Q: The target is an HPt domain-containing protein from Bacteroidota: MHHSPDALAGFSLYLKGKVSDSIKSALDSWGLVVYSGDSFQEDVHYDLVIEKDQIPMKDSDSIFQFLSDNFPPVPAVRADEKAINLLYKDMPELILEVNTLAKASLQEDLEVLRSANDLDVTASILHKMKTTLAHIGYIGLQSEVVAWERIWKHGQGQSSRFENWTDHKDSLLSRISAVEELL
The starting minibinder is: RRRRRRRRRRRPRRRLASALKDFRKLRRRGEARDDGDTPELRAAAEEFWDALSEYVDAVAEEA

Backbone model:
Amino acid sequence: MHHSPDALAGFSLYLKGKVSDSIKSALDSWGLVVYSGDSFQEDVHYDLVIEKDQIPMKDSDSIFQFLSDNFPPVPAVRADEKAINLLYKDMPELILEVNTLAKASLQEDLEVLRSANDLDVTASILHKMKTTLAHIGYIGLQSEVVAWERIWKHGQGQSSRFENWTDHKDSLLSRISAVEELL
Amino acid sequence: RRRRRRRRRRRPRRRLASALKDFRKLRRRGEARDDGDTPELRAAAEEFWDALSEYVDAVAEEA
Repeated sequence: MHHSPDALAGFSLYLKGKVSDSIKSALDSWGLVVYSGDSFQEDVHYDLVIEKDQIPMKDSDSIFQFLSDNFPPVPAVRADEKAINLLYKDMPELILEVNTLAKASLQEDLEVLRSANDLDVTASILHKMKTTLAHIGYIGLQSEVVAWERIWKHGQGQSSRFENWTDHKDSLLSRISAVEELL
Repeated sequence: RRRRRRRRRRRPRRRLASALKDFRKLRRRGEARDDGDTPELRAAAEEFWDALSEYVDAVAEEA
């Protein structure tokens, strides 16, 4: 079975141990934010933490079903501190200005998006938001926004998470609004 | 390899530093005058955002 490229977009997974390149490629293809490495970061929120020996099967369908069954219904909202550090290590003084502009941009975009009925307007605003979310390190939310934009540009996905914008809009916007309020 | 990476980031970094300086100057001016929505400030904010995007792309390409 071939799963949608964005079916797990937004979820964060910490995977302890090494997996084959084919398993890693499958995880990446589903839009997951996958973390692995030598040390677990206790102050970072992950939607799921697993050991490689907990992966029940060798094929991608079994792995996908296991992950789908064990992730929470909705990805947690969090900033990726590694991403932020990578972006701003050479100019950390930027962070204040970036947060200021990101807050204003998200506030304006949310106002437009809450009342938007036009798909072209919606897609345009989500395109702006994905850039803003990337600049402030909200990689999971950015991935969800990219998933919606991609479906509208390239056709419908096979995931229930990205089938009906009207049913999912309020959840996504509420989580983006929470980010705006924290800035 | 290293020389190539430094040249790729050099222009975006300079652009970003200049845009940051201009944006800070105009933002402080608006705060002092209680007039935080001028065409000059909007233009400076837009340039800062554009320069940031170019810089972020350069950093991501290195990773």

A: All structures and outcomes here are computed predictions, untested by experiment.

Q: What do R13M and L26E do to the binder in the first round?

A: Predicted binding is essentially unchanged, so the starting design remains the template for further changes. In the binder's first helix, R13 rests against the target's M91, while methionine meets the neighboring D90 instead. Position 26 makes no lasting contact either way.

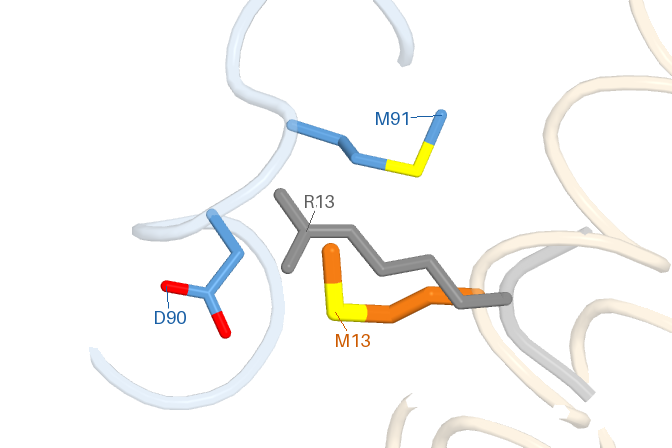
R13M near the target's D90 and M91, with the old side chain gray, the new one orange and target residues blue. Only one of the repeated predictions is pictured each time, with dashes for its possible hydrogen bonds; the text follows the consensus of the predictions, so the two can differ.

Q: What about R13S with L16V?

A: This variant is expected to be a weaker binder and is dropped. The template's R13 and L16 both cover the target's M91, and L16 also reaches L94. Shorter side chains may leave that hydrophobic patch exposed, though the variant cannot be placed reliably on the target.

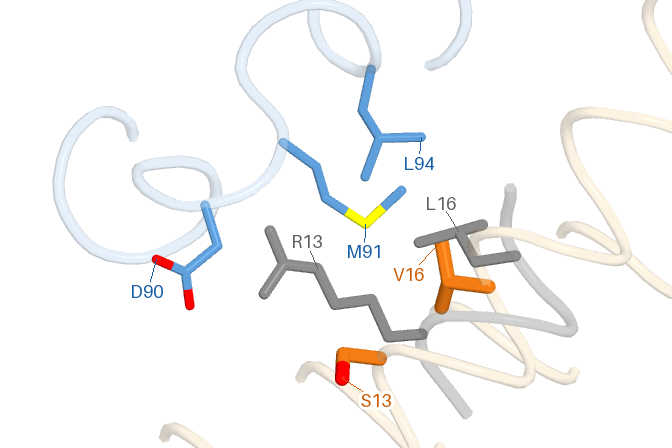
R13S and L16V with the target's D90, M91 and L94.

Q: And L52I with V56I, in the second helix?

A: Predicted binding is reduced, and the template stays. Its L52 lies against the target's V98 and H135, and its V56 against L87. Isoleucine branches close to the backbone and may fit poorly at either site, but no dependable model of the complex emerges.

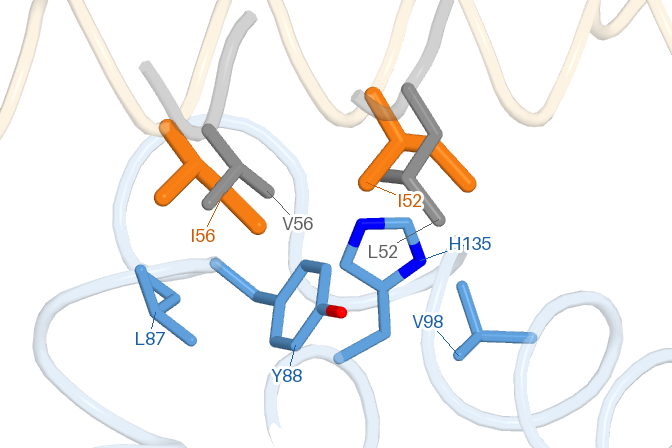
L52I and V56I with the target's L87, Y88, V98 and H135.

Q: How does V56I fare alongside L16E?

A: The pair is expected to give a much weaker binder and is discarded. The binding arrangement is uncertain, but glutamate would put a charge where L16 meets the target's nonpolar M91 and L94. That is plausibly costly, although V56I may contribute.

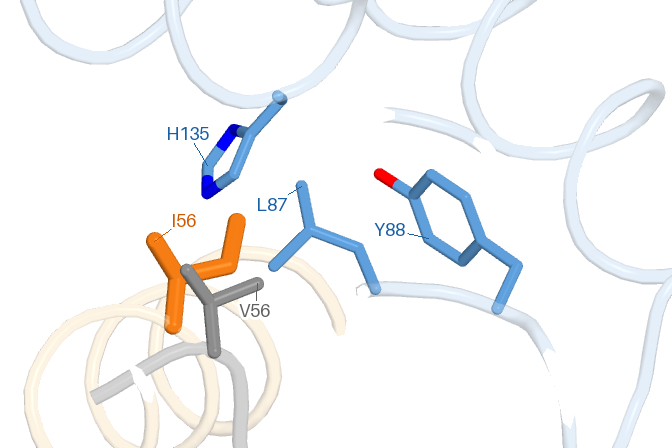
V56I with the target's L87, Y88 and H135.

Q: What happens with A17S and F23Y?

A: Predicted binding is improved, and this becomes the template. Serine, like alanine, only grazes the target's M91, and tyrosine lies on E97 and L101 just as phenylalanine does. Both changes add a hydroxyl, but the contacts do not explain the gain.

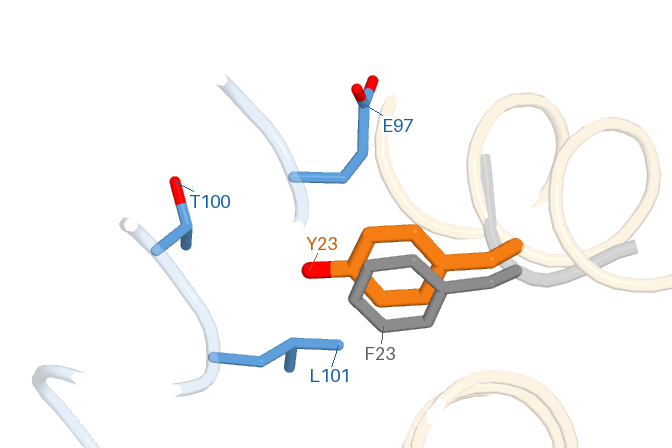
F23Y with the target's E97, T100 and L101.

Q: Suppose the next round combines R9Y with Y23F?

A: A weaker binder is expected, so neither is kept. Tyrosine cannot reproduce R9's salt bridge to the target's D90, and position 23 loses its hydroxyl near E97. Either might matter, and there is no trustworthy placement to tell them apart.

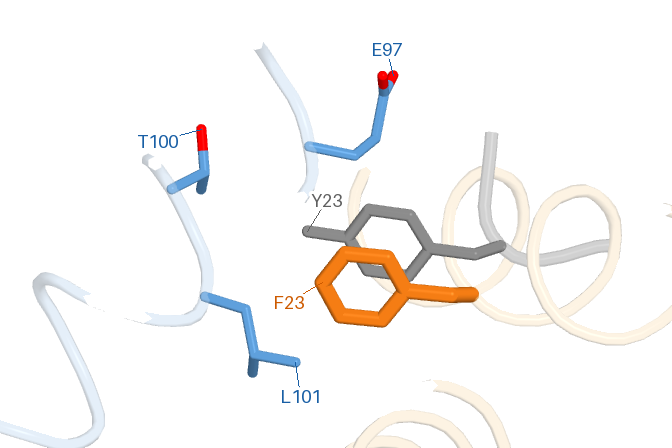
Y23F with the target's E97, T100 and L101.

Q: What does L52M do alone?

A: Predicted binding is greatly reduced, and leucine stays. Methionine is also hydrophobic, but longer and more flexible, so the space by the target's V98 and H135 may be too tight for it. This is an inference, since its position on the target is unresolved.

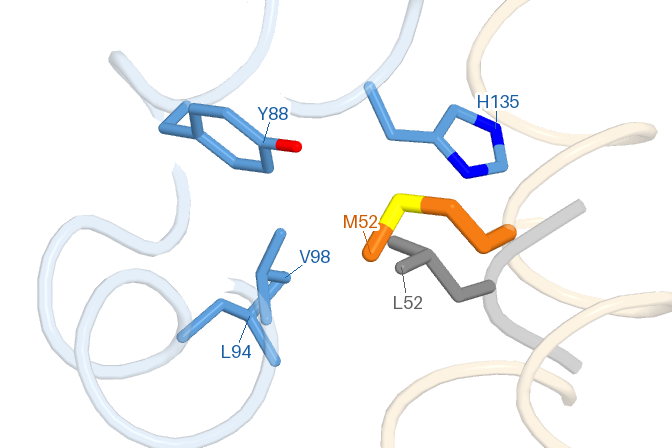
L52M with the target's Y88, L94, V98 and H135.

Q: And S53T together with V56F?

A: The result is expected to be a stronger binder and takes over as the template. Threonine hydrogen-bonds to the target's H135, which serine only brushes in the preceding template. Phenylalanine keeps valine's contacts with L87 and H135 and extends to Y88, plausibly filling a broad surface that suits a ring. The binder's Y55 also gains a hydrogen bond to D90 and contact with M91, though some first-helix contacts loosen. Neither change can take sole credit.

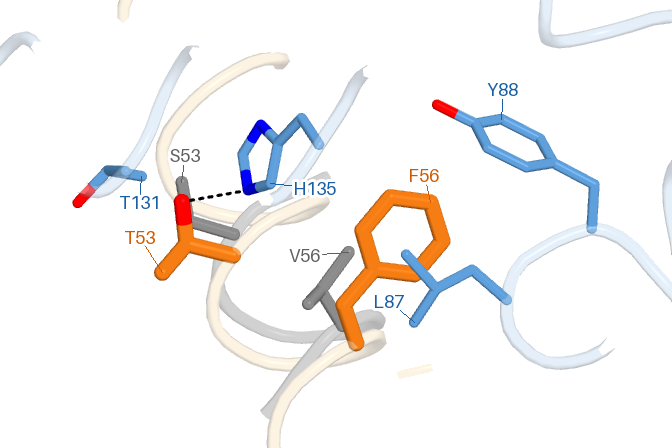
S53T and V56F with the target's L87, Y88, T131 and H135.

Q: What comes of R24E and R42L?

A: They leave predicted binding about the same and are not adopted. R24's salt bridge to the target's E97 gives way to two neighboring negative charges, and position 42 loses a faint contact with E108. New packing elsewhere, including the binder's L16 on the target's L94, may compensate.

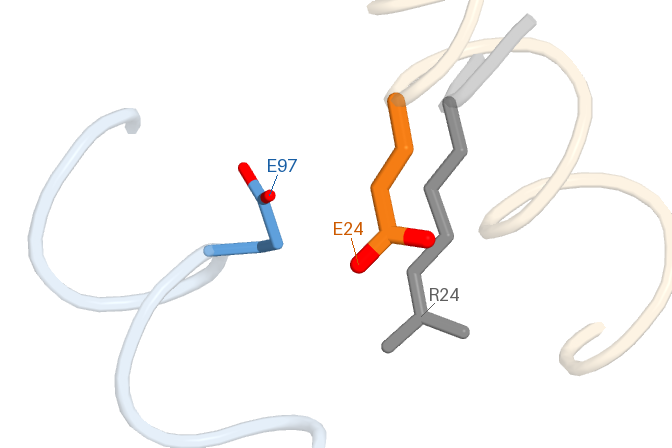
R24E beside the target's E97.

Q: How about F56V with V59A?

A: Predicted binding is reduced, so the template holds. Valine at 56 keeps the target's L87 and H135 but misses Y88. Alanine at 59 gives up L86 and only skims L87, and the binder's Y55 loses D90 and M91. Less nonpolar coverage here is a likely cause.

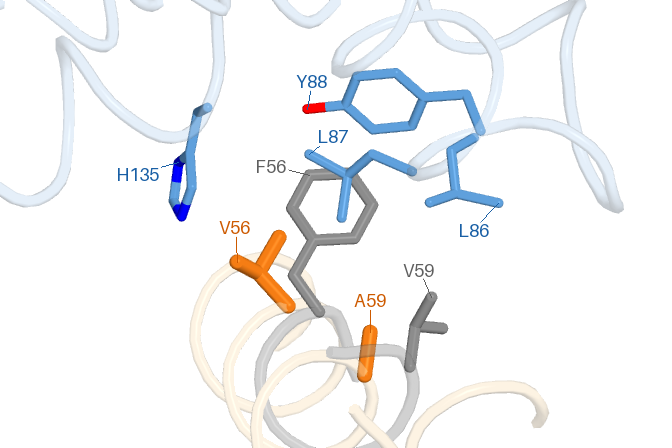
F56V and V59A with the target's L86, L87, Y88 and H135.

Q: What is the effect of L20E and A45N?

A: This design is expected to be a far weaker binder and is set aside. Glutamate keeps leucine's contact with the target's L94, but brings a negative charge against it and close to E97. Asparagine presses a polar group onto L101, which alanine hardly reaches. Both seem mismatched, and the binder also loses its R24 salt bridge to E97 and T53 hydrogen bond to H135.

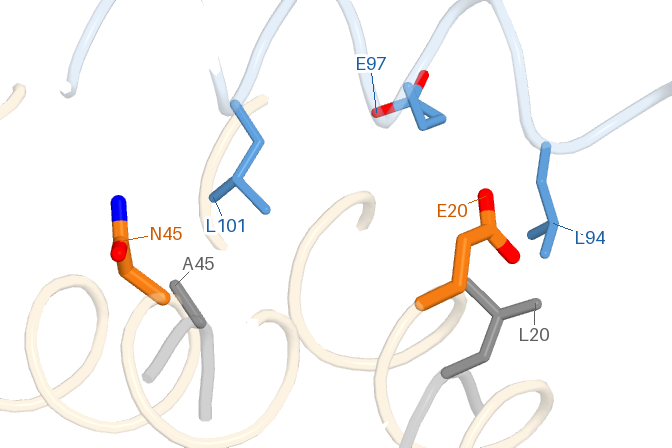
L20E and A45N with the target's L94, E97 and L101.

Q: What about L52A by itself?

A: Predicted binding is improved, making this the template. Alanine gives up leucine's packing on the target's V98 and scarcely meets H135. Yet the binder's F56 now also reaches L94 and V98, L16 regains L94, and R13 hydrogen-bonds to D90's backbone, although Y55 loses its bond to D90. A small residue may let its neighbors settle closer. That would fit the earlier isoleucine and methionine results, though those variants lack F56.

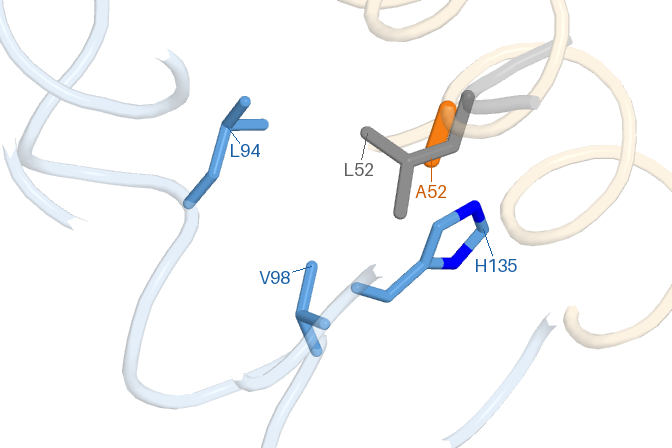
L52A with the target's L94, V98 and H135.

Q: And R13Q with A60I?

A: No real change in binding is predicted, and the template is retained. Glutamine still touches the target's M91 but loses arginine's hydrogen bond to the D90 backbone. Isoleucine adds a contact with L87, so the two may offset each other.

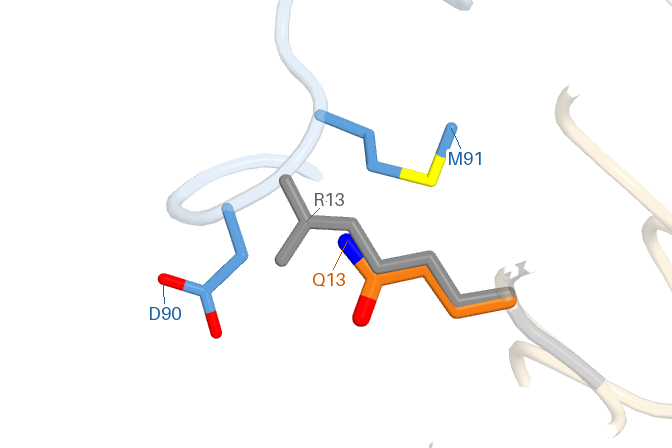
R13Q with the target's D90 and M91.

Q: What does E46R do?

A: Predicted binding is effectively unchanged, and glutamate stays. Neither side chain holds a contact with the target. Elsewhere, the binder's R9 loses its salt bridge to D90 without apparent cost.

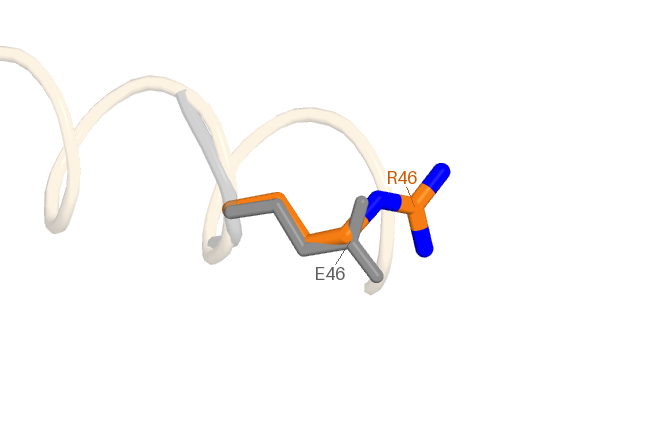
E46R, with no target residue near enough to draw.

Q: How do R6E and F48W fare?

A: A much weaker binder is expected, and both are left out. R6 sits in a loop without lasting target contact, whereas F48 nestles among the target's L94, E97, V98 and L101. Tryptophan may be too bulky there, but the complex is too uncertain to confirm this, and the charge reversal could contribute.

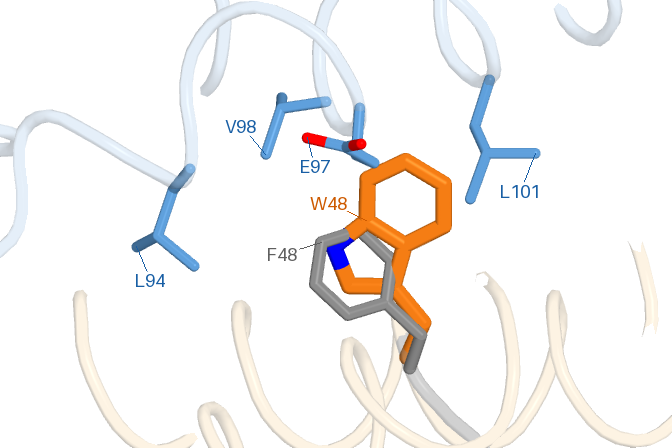
F48W overlaid on the template's pose, with the target's L94, E97, V98 and L101.

Q: Which design is best overall?

A: The one carrying A17S, F23Y, L52A, S53T and V56F. It is expected to be a much stronger binder than the start, with a confidently modelled interface: RRRRRRRRRRRPRRRLSSALKDYRKLRRRGEARDDGDTPELRAAAEEFWDAATEYFDAVAEEA

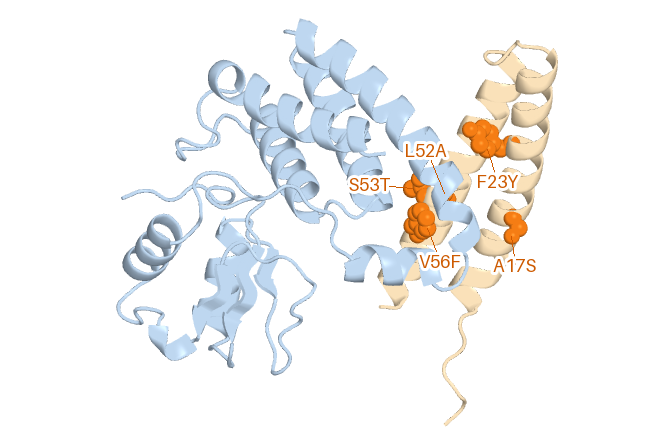
The final complex, with the target pale blue, the binder pale orange and side chains that differ from the start as orange spheres.

Q: What does this target want from a binder?

A: The predictions favor broad hydrophobic coverage by both binder helices. Aromatic rings carry the center: F48 on the target's L94, V98 and L101, W49 on L101, A102, T132 and H135, and F56 on L87, Y88, L94, V98 and H135. Aliphatic residues fill in around them, with L16 on the target's M91 and L94 and V59 on L86. Alongside F56, position 52 is best kept small.

At the edges, the favored design has Y23 against the target's E97 and L101, and T53 hydrogen-bonding to H135. Its R9 and R24 pair with the target's D90 and E97, though either salt bridge can be lost with little predicted effect.

The clearest thing to avoid is methionine at binder position 52. Paired changes also argue, less directly, against negative charge at 16 or 20, a polar residue at 45, tryptophan at 48, and smaller side chains at 16, 56 or 59.